# Mutating a helical minibinder against TusB

The starting design is an 83-residue minibinder that lays its first and third helices against the sulfurtransferase TusB from Vibrio. Every structure and every effect on binding described here is computed, not measured in a laboratory.

Target sequence: MLHIVKDTAKLALAQRYCLAEDSIILVEEAVYMSNPSAGSFLLLDDLNRVYVLLEDLCARGVQDLCSVQITKVDFSGLVELTTNHEKSITW

Starting binder sequence: SIAKLRRKKRALIWIAEYFMRMAEALMKKDPKRKKEIQKVYNEVKKLLNKIEEAPYDNEKFDELLEELMEAKKIIQKFIKALQ

Modelled complex:
């Protein structure tokens, strides 16, 4: 399953529902959680499955603060992620 | 596969709805440009309807993604104008 997290307050819940094969993509306000200095960054328990929408990082001027361990994708990458999972849910 | 094409259509729908939400938020933040932003919202809504009605065809979906990216460029101009 793909977890599209746009609401920062729901990341902890989204990770609780995450199975081993699931991926997380951070979008909108939730992209701030990709910064290792953010307190909410500690909620990310497996960075290898975490993606972030580059568009939302750039719109907020924080693309240089994003963890190098998190994969940045554009909208084509978002389509590919959605296509590669049987289901997606938006938080 | 048809399952992957269905997921791709769902992704395009999500992106169109994302841009409509951004346009709505921009109209609230920039009431002086509300009419201009409303035009982009309406164009994205027409595109959402086009995506929903589109046949399950990968080349067609790639074309629709490109149309969404043109709408993105316009929305980005409004965002930059507020900064």
């Amino acid at each position: 399953m793909l977890h599209i997290v746009k609401d920062t307050a729901k990341l902890a819940l989204a990770q609780r529902y995450c199975l081993a094969e699931d991926s997380i993509i951070l979008v909108e306000e939730a992209v701030y959680m990709s910064n290792p200095s953010a307190g909410s960054f500690l909620l990310l328990d497996d960075l290898n499955r975490v993606y972030v929408l580059l568009e939302d990082l750039c719109a907020r001027g924080v693309q240089d603060l994003c963890s190098v361990q998190i994969t940045k994708v554009d909208f084509s990458g978002l389509v590919e992620l959605t296509t590669n999972h049987e289901k997606s849910i938006t938080w | 596969s048809i399952a992957k094409l269905r997921r791709k259509k769902r992704a395009l729908i999500w992106i169109a709805e994302y841009f409509m939400r951004m346009a709505e938020a921009l109209m609230k933040k920039d009431p002086k440009r509300k009419k201009e932003i409303q035009k982009v919202y309406n164009e994205v809504k027409k595109l959402l309807n086009k995506i929903e009605e589109a046949p399950y065809d990968n080349e067609k979906f790639d074309e629709l993604l490109e149309e969404l990216m043109e709408a993105k460029k316009i929305i980005q101009k409004f965002i930059k104008a507020l900064q």

On binder helix 1, A11, W14, I15 and F19 cover a largely nonpolar patch formed by target I4, V27, F75, L78, V79 and T82. Polar contacts flank it: binder R7 and R10 reach the target's T83 to S88 stretch, while binder Y18 and R21 meet target D56 and E28, respectively. From helix 3, L65 rests on target V79, M69 touches target F75, and K72 pairs with target E55. This design is the first lead.

## R10K

R10K moves predicted binding upward. On helix 1, arginine hydrogen-bonds to target S88. Lysine keeps that interaction and the positive charge while also reaching the S88 backbone, so its shorter side chain may fit this strand better. The variant becomes the current lead.

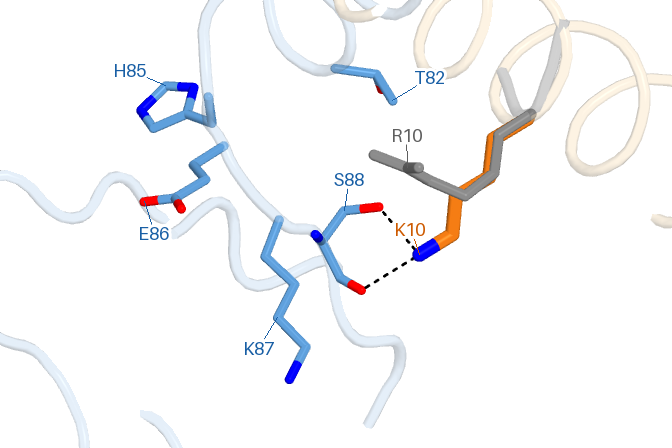
R10K, with the old side chain in gray, the new one in orange, and target residues including K87 and S88 in blue. Throughout, dashed lines are the polar contacts of just the one model drawn; a bond that most other predictions lack is treated as absent in the text.

## R7H, A11Q and L65Y

With R7H, A11Q and L65Y, the binder is predicted to fall far below the current lead, which is retained. Beforehand, binder R7 bonds to the backbone of target T83 and H85, and binder A11 and L65 both touch target V79. The variant cannot be placed reliably, so its contacts are unknown. Crowding at binder position 11 is plausible, but no single mutation can be blamed.

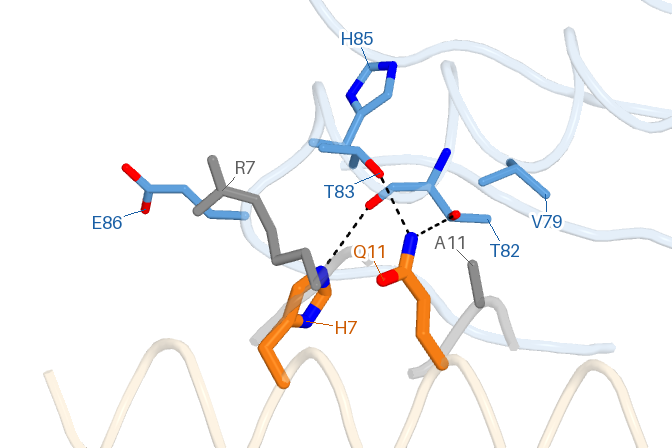
R7H and A11Q beside target V79, T82, T83 and H85.

## W14F, Y18H and E70K

The W14F, Y18H and E70K variant is predicted to bind more avidly than the current lead. Binder F14 stays on target I4 and L78, giving up contact with V27 and a hydrogen bond to T90. Binder H18 leaves target L53 but still lies against E28 and F75 and bonds to D56. Position 70, on helix 3, has no lasting target contact either way, while binder K72 gains packing against target E55.

The smaller rings may settle more easily, although their effects are not isolated. All three mutations are carried forward.

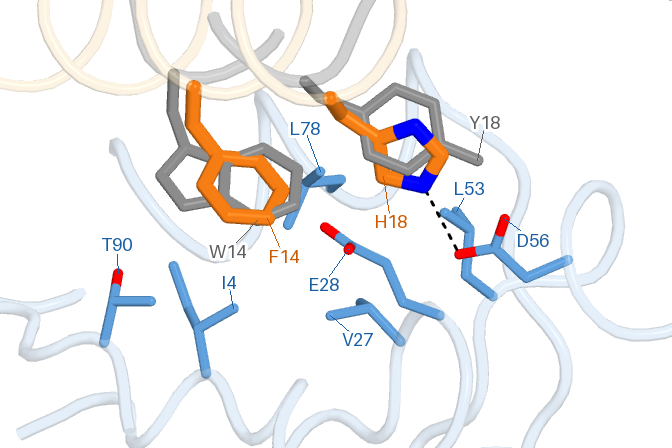
Y18H and W14F among target I4, E28, D56, L78 and T90.

## K10H, H18L and K72Q

Together, K10H, H18L and K72Q leave modelled binding about as it is. Binder H10 loses the hydrogen bonds to target S88. Binder L18 lies against target E28, L53 and D56 without hydrogen bonding, and Q72 touches target E55 without a salt bridge. New packing by binder I15 and M22 may offset these polar losses. The mutations are not adopted.

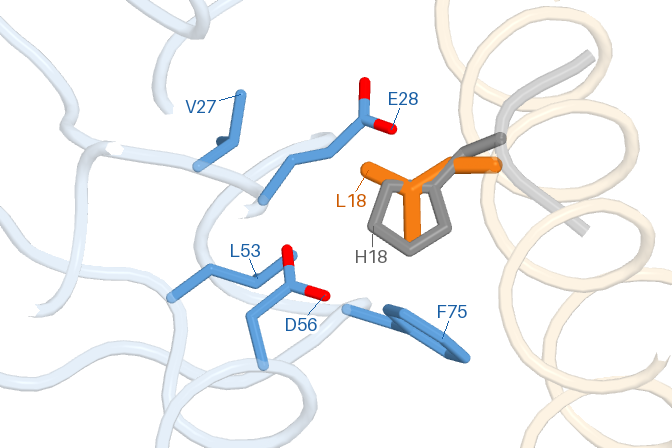
H18L with target E28, L53, D56 and F75.

## R21Y

R21Y is expected to lower affinity sharply and is discarded. On helix 1, arginine forms a salt bridge with target E28 despite the nearby positive charge of target K6. Neutral tyrosine only rests against that glutamate, and binder M69 loses contact with target F75. The charge pair thus appears to outweigh any local repulsion.

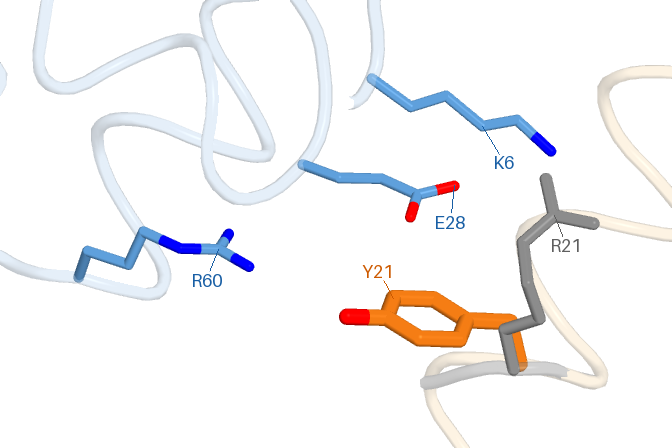
R21Y near target K6, E28 and R60.

## K8Y, K10Q and A11I

K8Y, K10Q and A11I send predicted binding steeply downward, so the lead stands. Binder Y8 adds contact with target T83 and I11 with target L78, but Q10 merely grazes target S88, where lysine made hydrogen bonds. Extra packing does not guarantee a gain: the lost bonds, or a branched side chain crowding alanine's place, may cost more.

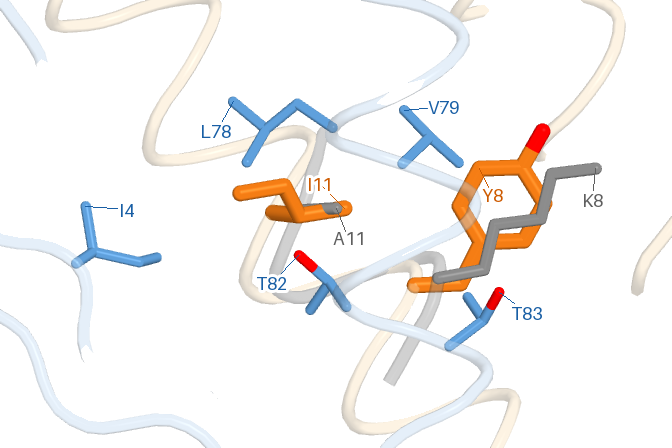
A11I and K8Y with target L78, V79, T82 and T83.

## L65V

With L65V, the design is predicted to bind less well than the current lead, and leucine stays. Valine no longer holds contact with target V79, and binder M69 comes away from target F75. The shorter side chain probably cannot span the gap from helix 3.

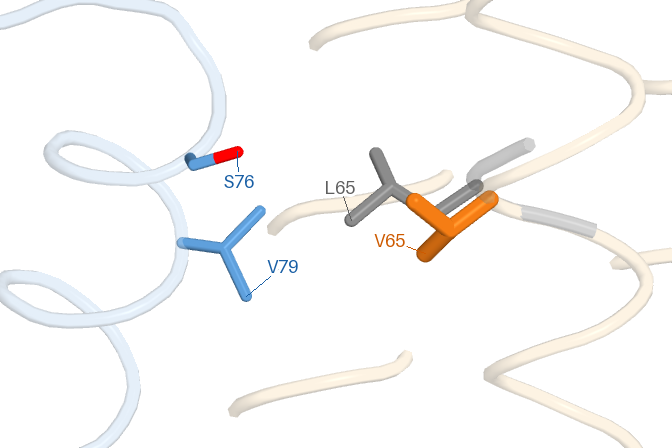
L65V opposite target S76 and V79.

## K4Y, A11S and K72R

The K4Y, A11S and K72R variant is predicted to bind far less avidly than the current lead and is set aside. Binder position 4 still touches target T83, position 11 still meets target V79 and T82, and position 72 keeps its salt bridge to target E55. The contacts do not explain the drop, though burying serine's hydroxyl against a nonpolar surface could be costly.

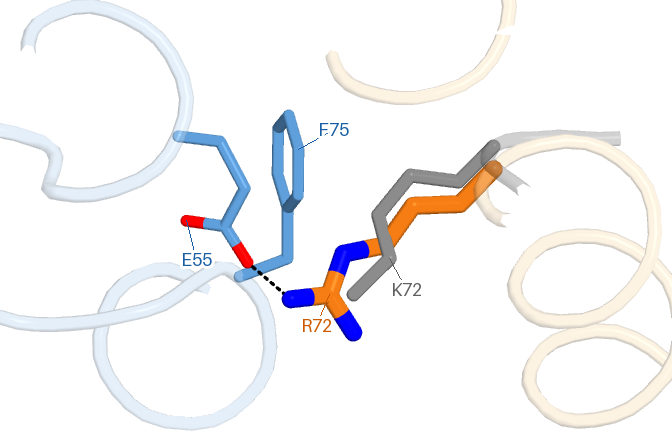
K72R beside target E55 and F75.

## H18R

H18R greatly weakens computed binding, so histidine is kept. Arginine turns the hydrogen bond with target D56 into a salt bridge and still touches target E28 and F75. Elsewhere, however, binder K10 loses its bonds to target S88. Fitting the long side chain may displace helix 1, making an attractive local charge pair expensive overall.

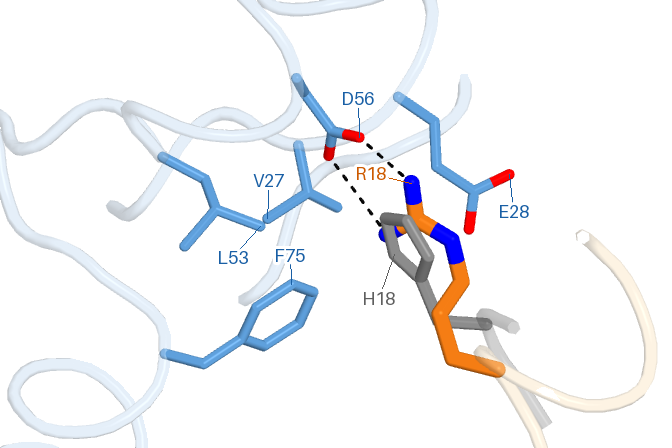
H18R among target E28, D56 and F75.

## R7Q, F14I and H18S

R7Q, F14I and H18S are together expected to lower affinity. Binder Q7 trades arginine's backbone bonds for a bond to target S88, and I14 stays on target I4 and L78. Binder S18 bonds to target D56 but loses the packing on E28 and F75, a possible source of the decline. Despite a new salt bridge between binder E17 and target K6, the variant does not replace the lead.

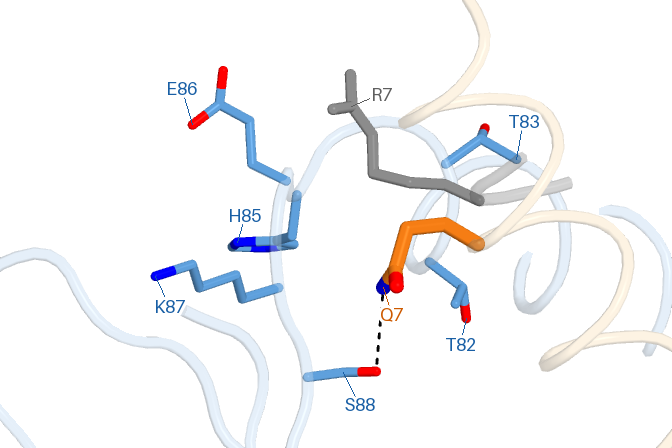
R7Q with target T82, E86, K87 and S88.

## K8G

For K8G, the predicted direction of binding is downward, and lysine remains. Its long side chain lies against target V79, whereas glycine only brushes target T83. Binder H18 also loses contact with target F75. Lost packing and glycine's tendency to loosen a helix could both contribute.

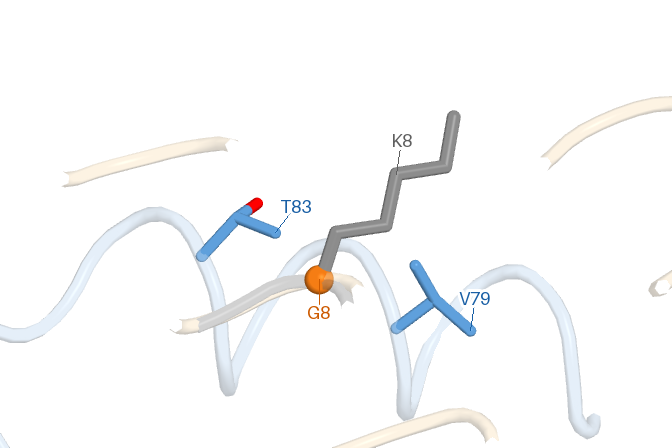
K8G near target V79 and T83.

## L65F

With L65F, the design is predicted to surpass the current lead as a binder. Leucine touches only target V79, while phenylalanine spreads across target F75, S76 and V79. Binder I15 also gains contact with target L78, although K72 loses its packing on target E55. Read alongside L65V, this suggests that the site rewards nonpolar reach. L65F joins the lead.

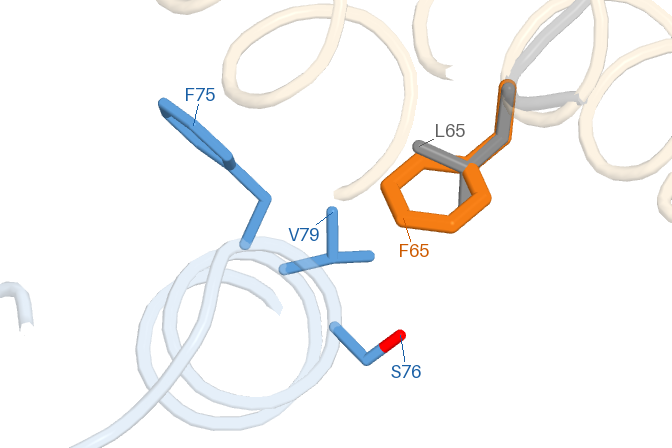
L65F against target F75, S76 and V79.

## R7Q

The R7Q variant is expected to bind about as well as the current lead. Arginine bonds to the backbone of target T83 and H85; glutamine bonds to that of target T82 and H85, and to S88. A positive charge seems dispensable here, but with no gain the lead keeps arginine.

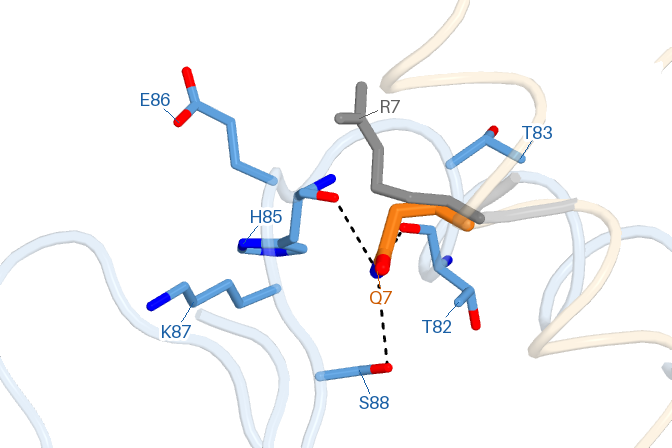
R7Q alongside target T82, T83, H85 and S88.

## R7L

R7L leaves predicted binding essentially unchanged and is not adopted. Leucine forfeits arginine's hydrogen bonds but rests against target T82, T83 and E86, while binder F14 gains contact with target T90. Packing can apparently substitute for polar bonds at this position.

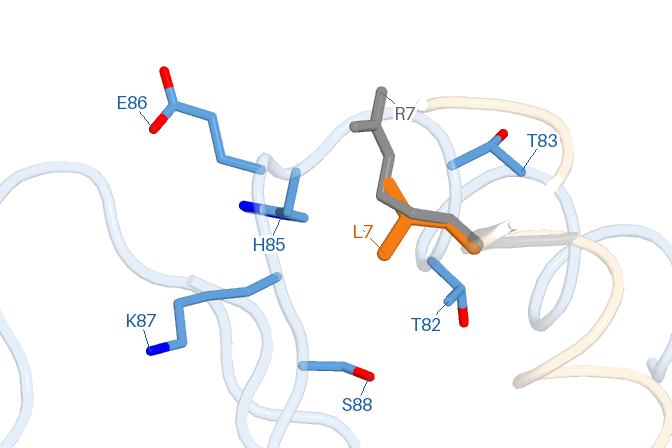
R7L alongside target T82, T83 and E86.

## R7L, I15M and Q83V

Combining R7L, I15M and Q83V is expected to reduce affinity greatly, so the lead is unchanged. Binder L7 touches target T83, E86 and K87, while M15 keeps target F75 but loses L78. At the binder's tail, V83 gives up a faint contact with target C58 and A59. Since R7L alone is tolerated, suspicion falls on the other mutations, especially I15M in the nonpolar patch.

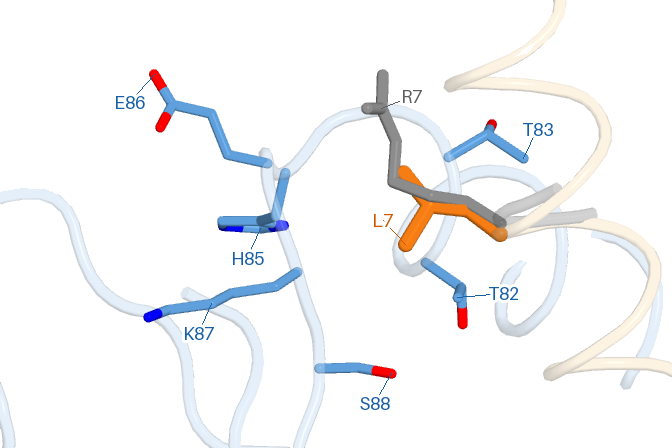
R7L with target T83, E86 and K87.

## H18N

H18N shifts computed binding downward and is dropped. Asparagine preserves the hydrogen bond to target D56 but not the ring's packing on target E28 and F75. Binder I15 also loses target L78. The hydrogen bond alone therefore seems insufficient to match histidine.

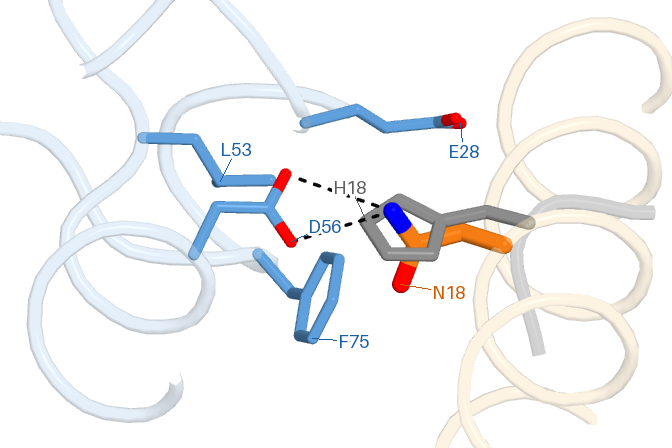
H18N among target E28, D56 and F75.

## A11M, F14W and I15R

With A11M, F14W and I15R, predicted binding falls far below that of the current lead, which stays. The replaced residues cover target I4, F75, L78, V79 and T82, and no dependable bound arrangement emerges for the variant. Tryptophan fits in the starting design, so bulk at position 11 or charge at position 15 is the likelier cause.

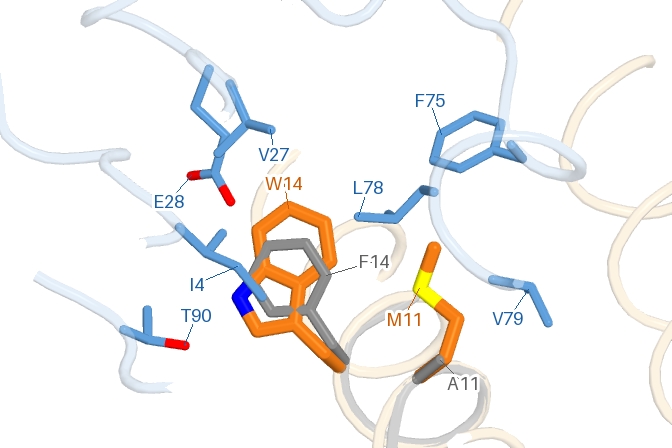
F14W and A11M, overlaid on the earlier design's pose, with target I4, L78, V79 and T90.

## K72N

The K72N variant is predicted to bind about as avidly as the current lead and is not carried forward. Asparagine replaces the salt bridge to target E55 with a hydrogen bond and leaves target F75. Gains elsewhere, including a bond from binder H18 to target E28, may compensate.

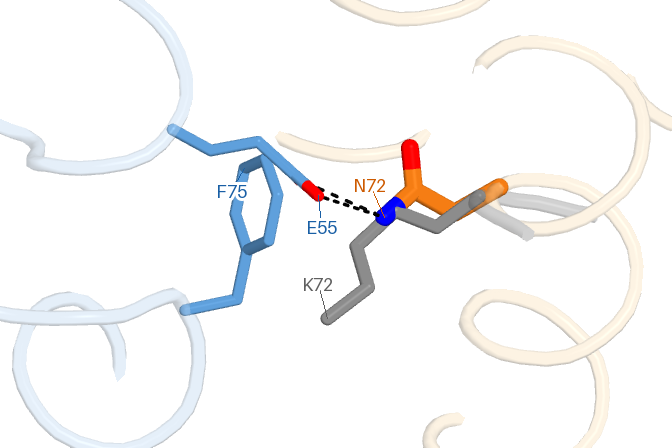
K72N beside target E55 and F75.

## The resulting design

The best design is the L65F variant, which also carries R10K, W14F, Y18H and E70K. It is predicted to bind far better than the starting design, and its interface is modelled with confidence.

Final binder sequence: SIAKLRRKKKALIFIAEHFMRMAEALMKKDPKRKKEIQKVYNEVKKLLNKIEEAPYDNEKFDELFEELMKAKKIIQKFIKALQ

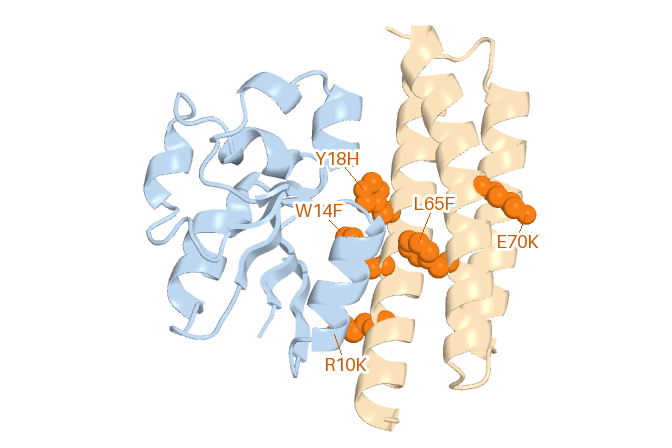
The whole final complex, with the target in pale blue, the binder in pale orange, and side chains that differ from the start as orange spheres.

## What TusB wants from a binder

The predictions favor close nonpolar coverage of target I4, F75, L78 and V79, supplied by binder A11, F14, I15, F19, M69 and a large ring at position 65. Around this core, they favor lysine at 10 for target S88, lysine at 8 lying against target V79, and arginine at 21 for target E28. Histidine suits position 18, apparently because it both packs and bonds to target D56. Binder positions 7 and 72 are more forgiving and accept the neutral residues tried there singly.

The predictions disfavor glycine at 8, arginine or asparagine at 18, loss of the salt bridge at 21, and a shorter side chain at 65. Every variant that replaces binder A11 or I15 also fares much worse. Those mutations always come with others, so keeping position 11 small and both positions nonpolar is a cautious inference.